Interviewer: The target is 2-amino-4-hydroxy-6-hydroxymethyldihydropteridine pyrophosphokinase from a Magnetococcales bacterium: MIAGGGRVLAVVWIGIGSNLDAPVRRCCQAVTTMARHPRINLLDVSSFYRTQPVGLGRQPWFVNAVVRIATPLPPLALLRVLQRLEFRSGRNRCRETKNGPRPLDLDLLLYEQRVLRHSLLHLPHPEIPHRRFVLEPLAEISPRLPHPVLGKTIDLLLKETDDTSRVEMIASRLGWCVTGLPRR

The starting design is a 72-residue minibinder: DDDEDEEYMLAMFRALYVIIEKSGNPEFLKQLEEILKKLKENPENFKEAFKQFRKLRGQFFKSRRKEFEAAQ

Co-folded model of the target and the binder:
Amino acid sequence: MIAGGGRVLAVVWIGIGSNLDAPVRRCCQAVTTMARHPRINLLDVSSFYRTQPVGLGRQPWFVNAVVRIATPLPPLALLRVLQRLEFRSGRNRCRETKNGPRPLDLDLLLYEQRVLRHSLLHLPHPEIPHRRFVLEPLAEISPRLPHPVLGKTIDLLLKETDDTSRVEMIASRLGWCVTGLPRR
Amino acid sequence: DDDEDEEYMLAMFRALYVIIEKSGNPEFLKQLEEILKKLKENPENFKEAFKQFRKLRGQFFKSRRKEFEAAQ
Repeated sequence: MIAGGGRVLAVVWIGIGSNLDAPVRRCCQAVTTMARHPRINLLDVSSFYRTQPVGLGRQPWFVNAVVRIATPLPPLALLRVLQRLEFRSGRNRCRETKNGPRPLDLDLLLYEQRVLRHSLLHLPHPEIPHRRFVLEPLAEISPRLPHPVLGKTIDLLLKETDDTSRVEMIASRLGWCVTGLPRR
Repeated sequence: DDDEDEEYMLAMFRALYVIIEKSGNPEFLKQLEEILKKLKENPENFKEAFKQFRKLRGQFFKSRRKEFEAAQ
């Protein structure tokens, strides 16, 4: 495919998650690794959010974020890049993941307005409307982005979601950030 | 706890520093370093330093998006 004399870059949203012992550091490392990648141009990074695991027992907290990137890579090639990053991040700790923390999850959420139903990849990610830990960071950086199948904006999907899971922006735990925000 | 909040700050500072350094924009790097200097001098001003950090992050990524749009 030829873009008439220029390189064609796609805008893509990627979900990041980790609940290993240092999940903030792991998520930051994923962001910086993507920022250094020659085929990835970071356009935005959400705040980091803590989510308490659902269910019984004392599992480590999850940390979640979303990034917006520009890339010349088509969807499946980008997926392979993300999978390699996940594999390398988990190599030293995956043997104890039966009930343990997730070292790194990188999820391809949206690729432009593409709808794709491939055996290896579904776009948009089918869990977007059902997971507050995706919707909160995604709405932070792209609230007016339309969902290519549902036709609703991300901020509307966040308002309508049935997911009652607890999701807290990490910065808001400093107290004084909350008191400085207007309430309307 | 407090240690996790500091780990978050250090991680985010380091991540943003790497991102801005790759972009080749020394003005944003200088501003980030100034925020760190102020925090070191007056740790009790943590709230203000963190507010300035978030503002700088927003400005930087807004500038990146404008550059991307202009290159299209």

Where do they meet?

Designer: Binder helix 1 lies against target C28, T32, L42 and F48, while helix 3 covers target L9, V11, L43, D44 and L174. All structures and outcomes here are computed predictions, with no experimental confirmation. Each candidate carries binder substitutions made on the template, the best design so far.

Interviewer: What does F50E+F61M+F68I do?

Designer: It is predicted to diminish binding. Three rings go: F50 against target A171, L174 and W176, F61 against target L43 and D44, and F68 among target L9, V11, L43 and A70. Lost hydrophobic coverage may be responsible, but the candidate cannot be placed reliably.

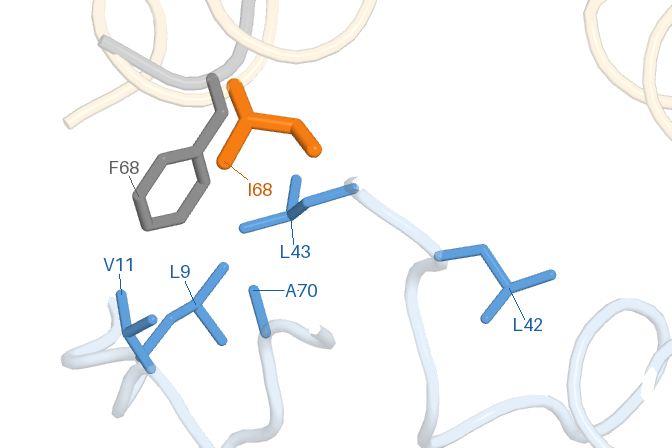
F68I overlaid on the template's pose, old side chain gray and new orange, with target L9, V11 and L43 in blue. These views use one predicted model apiece and draw its polar contacts as dashes; the text counts only contacts that most of the models share.

Interviewer: And E7Q+Y8T+F68M?

Designer: This set is predicted to be harmful. E7 only grazes target R25, but Y8 rests against target F48 and I170, and F68 covers its hydrophobic patch. Losing the rings may matter, though the new contacts are uncertain.

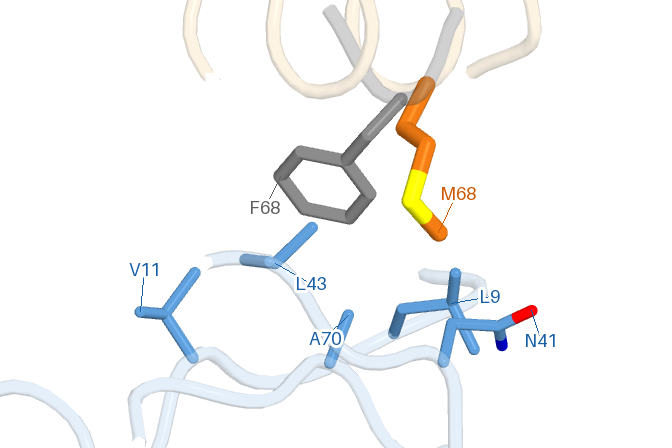
F68M beside target L9, V11, L43 and A70.

Interviewer: How about D5G+F61L?

Designer: The pair is predicted to diminish binding. Glycine may loosen the helix where D5 meets target L174, and leucine offers target L43 less surface than F61 does. Without a dependable pose, both remain inferences.

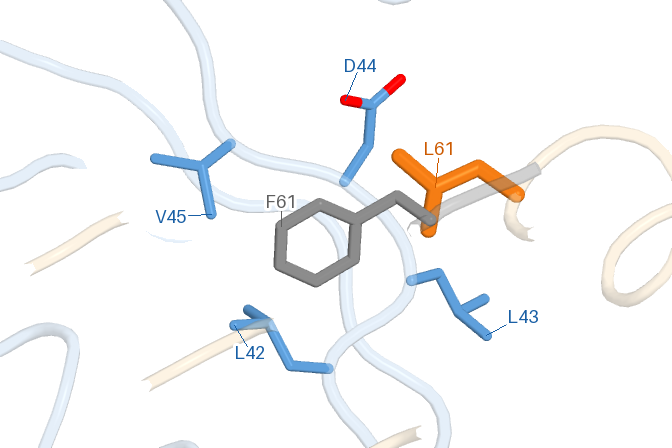
F61L with target L42, L43, D44 and V45.

Interviewer: What about D1E+Y8F+R64K?

Designer: Although conservative, these substitutions are predicted to be harmful. D1 and R64 hardly reach the target, and Y8, beside target F48, loses only its hydroxyl. The new placement is unclear, and the old contacts don't explain the result.

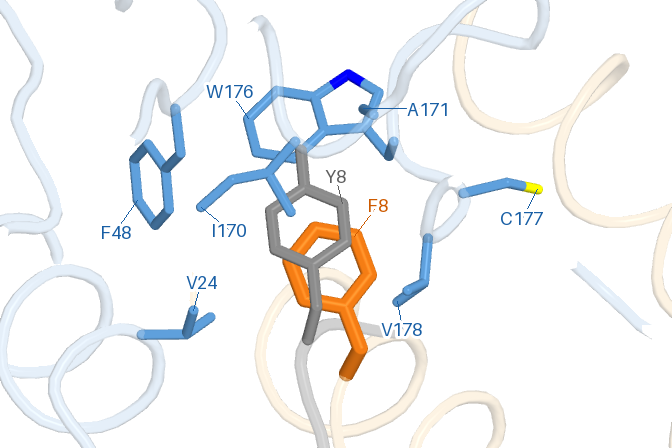
Y8F near target V24, F48 and I170.

Interviewer: And K22L+F68K?

Designer: Binding is predicted to diminish. Leucine cannot make K22's hydrogen bonds to the backbone of target A35 and H37, and lysine brings charge to F68's greasy patch. Either could hurt, but no trustworthy pose emerges.

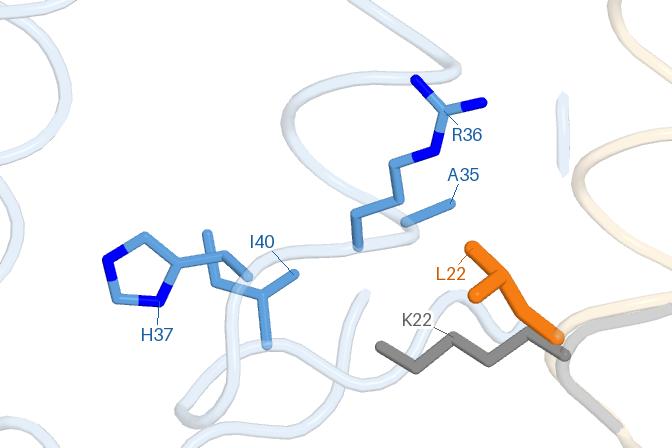
K22L overlaid on the template's pose, by target A35, R36 and H37.

Interviewer: How does E4N+F61Y fare?

Designer: It is predicted to be harmful. Asparagine lacks the charge for E4's salt bridge to target R50, and tyrosine adds a hydroxyl where F61 meets target L43. The resulting arrangement is unresolved.

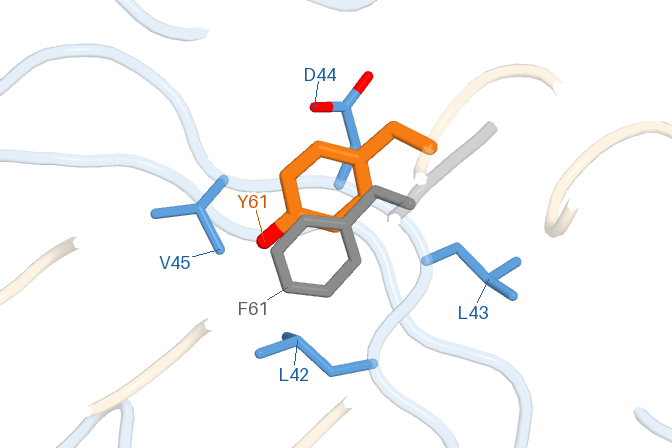
F61Y alongside target L42, L43, D44 and V45.

Interviewer: What comes of D2L+F46M?

Designer: This candidate is predicted to boost binding and becomes the template. Position 2 has no lasting contact before or after, and M46 gives up F46's contact with target L174. The binder shifts, however, bringing F61 against target L42, which may explain the gain.

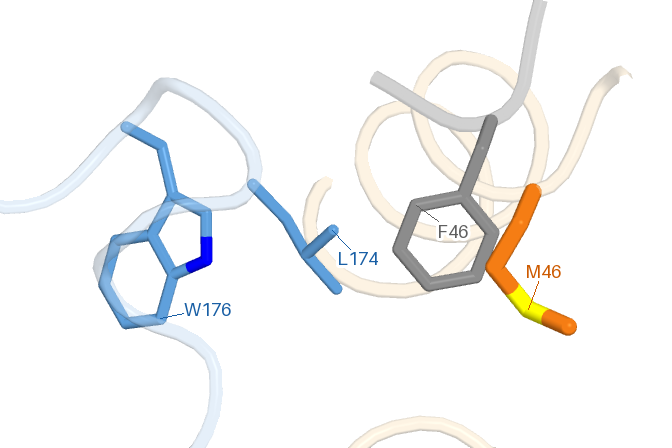
F46M with target L174 and W176.

Interviewer: And F61Y alone?

Designer: It is predicted to diminish binding. F61 now lies along target L42 through V45, whereas the tyrosine version cannot be positioned with confidence. That spot may lack room or a hydrogen-bond partner for the hydroxyl.

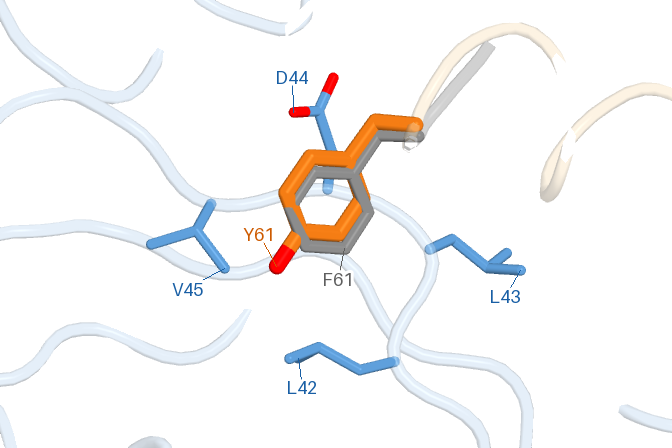
F61Y overlaid on the template's pose, against target L42 through V45.

Interviewer: What about A15G+R64F+R65E?

Designer: That is predicted to be very harmful. A15 and R64 only brush the target, but R65 forms a salt bridge with target D44. Glutamate could repel that aspartate, and glycine could weaken helix 1, though the new geometry is uncertain.

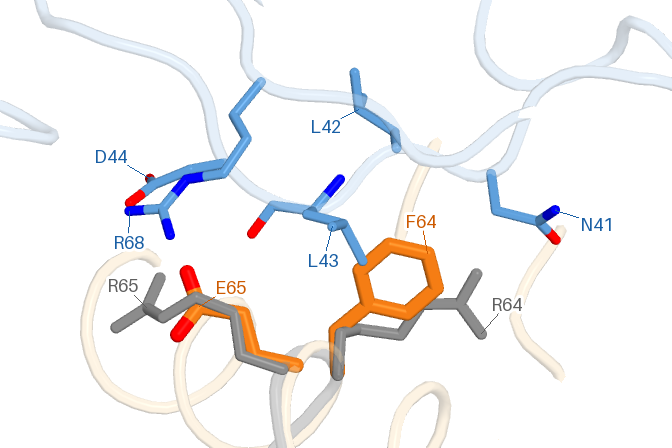
R65E and R64F overlaid on the template's pose, near target N41, L43 and D44.

Interviewer: And M12F+F61Y+Q72I?

Designer: Binding is predicted to diminish sharply. Alongside the tyrosine already disfavored alone, a rigid ring replaces flexible M12 against target C28 and F48, perhaps crowding them. Q72 merely skims target L9. No reliable pose separates these effects.

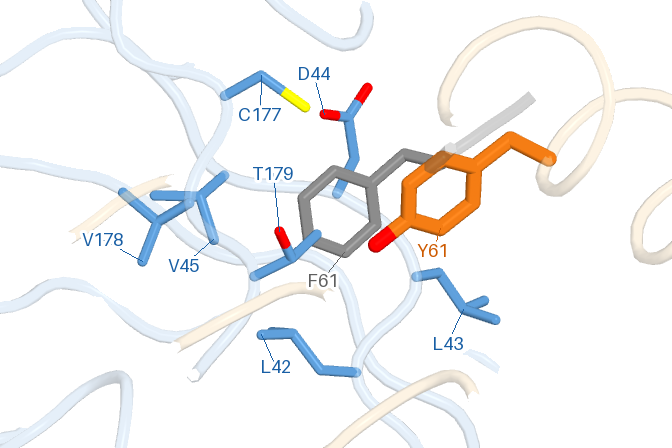
F61Y with target L42 through V45 and C177 through T179.

Interviewer: What does A15M do?

Designer: It is predicted to boost binding greatly, and joins the template. Alanine scarcely reaches target C28 and T32, while methionine nestles against both, plus target V31 and F48. It apparently fills a vacant hydrophobic hollow. Binder R65 also gains a hydrogen bond to the backbone of target L43.

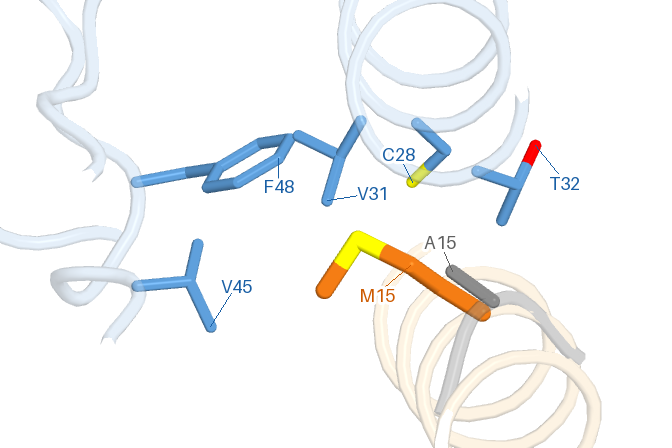
A15M among target C28, V31, T32 and F48.

Interviewer: And R65Y?

Designer: This substitution is predicted to be harmful. Tyrosine leans on target L43 and R68 but loses the backbone hydrogen bond and the salt bridge to target D44. Those bonds seem to outweigh any repulsion between arginine and target R68.

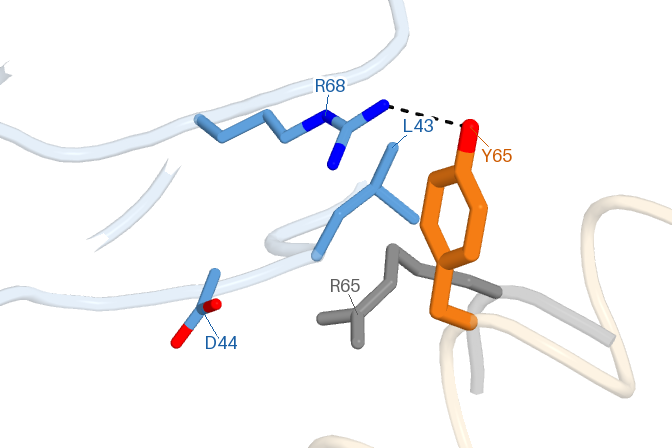
R65Y beside target L43, D44 and R68.

Interviewer: How about Y8R+E67A?

Designer: It is predicted to be harmless but no better, so the template stays. R8 keeps target V24, loses target F48, I170 and A171, and sits near positively charged target R50. A67 drops a marginal contact. As the binder shifts, E4 and M46 lose contacts, while its R54 gains target S47, E140 and M169, possibly compensating.

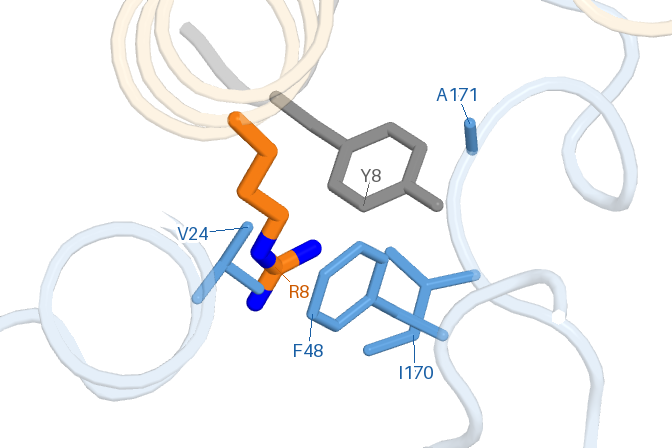
Y8R near target V24, F48, I170 and A171.

Interviewer: What happens with E7N+M15L?

Designer: The pair is predicted to diminish binding severely. N7 loses the salt bridge E7 now makes with target R25. Leucine keeps target V31 and T32 but misses C28 and F48, suggesting that reach matters. Binder M46's contact with target L174 and R65's backbone bond also go, so the blame may be shared.

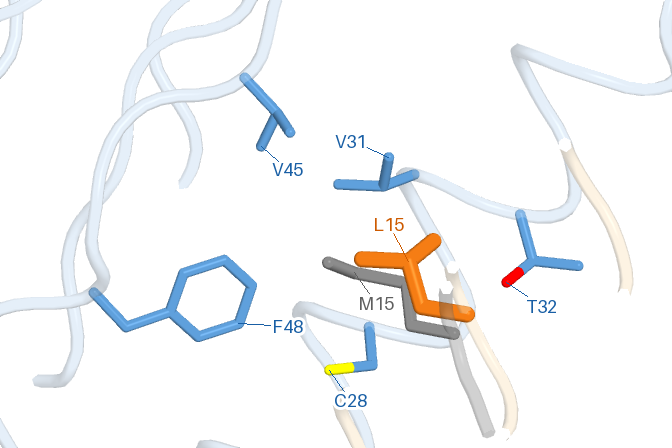
M15L among target C28, V31, T32 and F48.

Interviewer: And D1Q+F50M+R65Y?

Designer: Together they are predicted to be harmful. Position 1 stays off the target, M50 loses F50's contact with target A171, and Y65 again forfeits arginine's polar bonds, which alone could account for the decline.

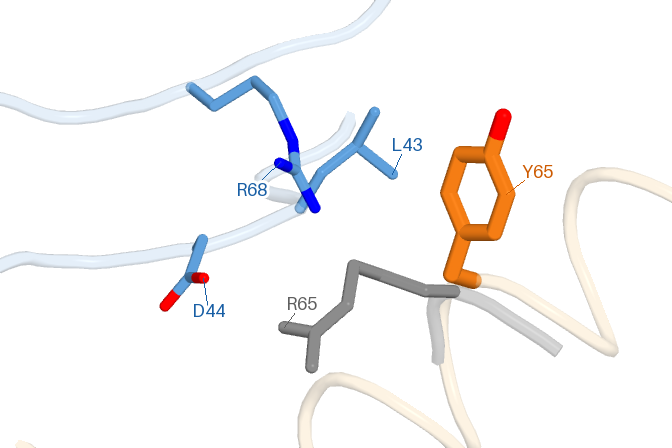
R65Y with target L43, D44 and R68.

Interviewer: What about K47G+R57K?

Designer: This is predicted to be helpful, and both substitutions carry forward. Position 47 remains at the fringe, near target L174. R57's bonds to target S47 and E140 give way to K57 lying against target V45 and hydrogen bonding to its backbone. That may fit better, but neither substitution is isolated.

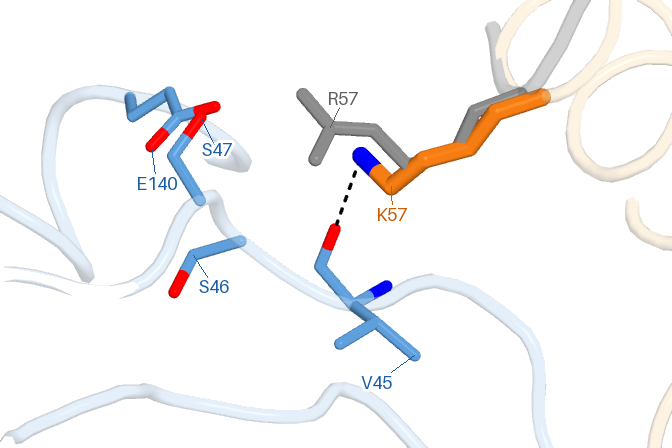
R57K near target V45, S47 and E140.

Interviewer: How does D5L+S23Y do?

Designer: Predicted binding is essentially unchanged, and the template stands. L5 touches target R173 as well as L174. S23 hardly meets the target, whereas Y23 hydrogen bonds to target L42's backbone, as binder R64 now does. The pose shifts, and Y8 and Q72 lose contacts with target A171 and L9 respectively, perhaps cancelling the gains.

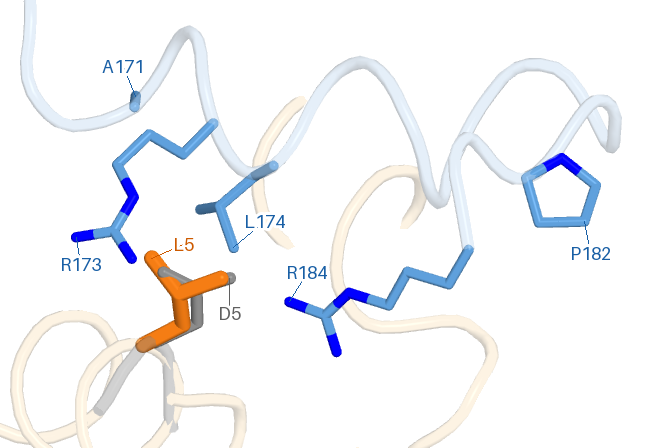
D5L beside target R173 and L174.

Interviewer: And Y8E+K22T+S23Y?

Designer: This candidate is predicted to boost binding and becomes the template. E8 trades much of tyrosine's packing for a salt bridge with target R50, and T22 keeps contact with target R36. Y23 rests on target A35 and L42, hydrogen bonding to both backbones, and binder R64 bonds to that L42 backbone too. The added polar bonds plausibly help, though the credit cannot be divided.

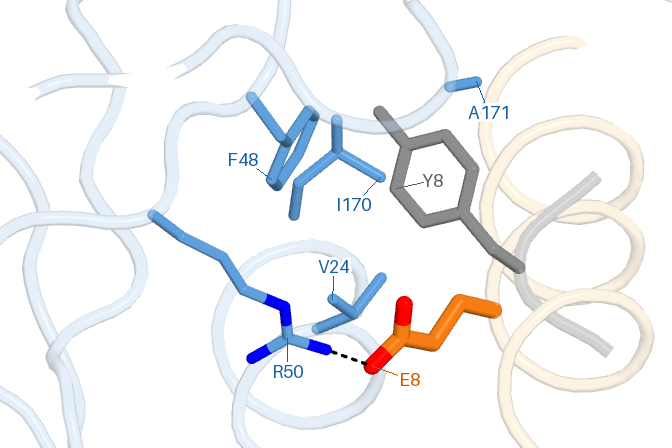
Y8E with target V24, F48 and R50.

Interviewer: Which design is best overall?

Designer: The one carrying D2L+Y8E+A15M+K22T+S23Y+F46M+K47G+R57K, predicted to bind far better than the start, with a confidently modelled interface: DLDEDEEEMLAMFRMLYVIIETYGNPEFLKQLEEILKKLKENPENMGEAFKQFRKLKGQFFKSRRKEFEAAQ

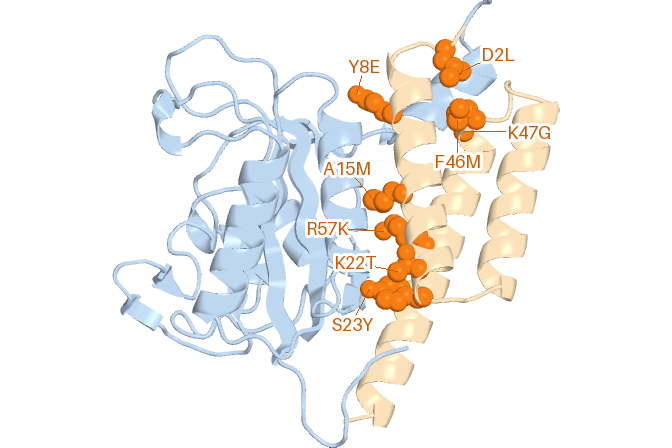
The whole final complex, target pale blue and binder pale orange, with side chains that differ from the start as orange spheres.

Interviewer: What does this target want from a binder?

Designer: The predictions favor a hydrophobic center bordered by polar bonds. Single substitutions give the clearest evidence: a long, flexible methionine at binder position 15 reaching target C28 and F48, phenylalanine at 61 along target L42 through V45, and arginine at 65 pairing with target D44.

With support only from combinations, they also favor binder E8 opposite target R50, Y23 and K57 bonding to the target's backbone, and retaining M12, F50 and F68 on hydrophobic surfaces. They disfavor tyrosine at binder positions 61 and 65, alanine at 15 and, less certainly, leucine or glycine at 15, an acid at 65 and charge at 68.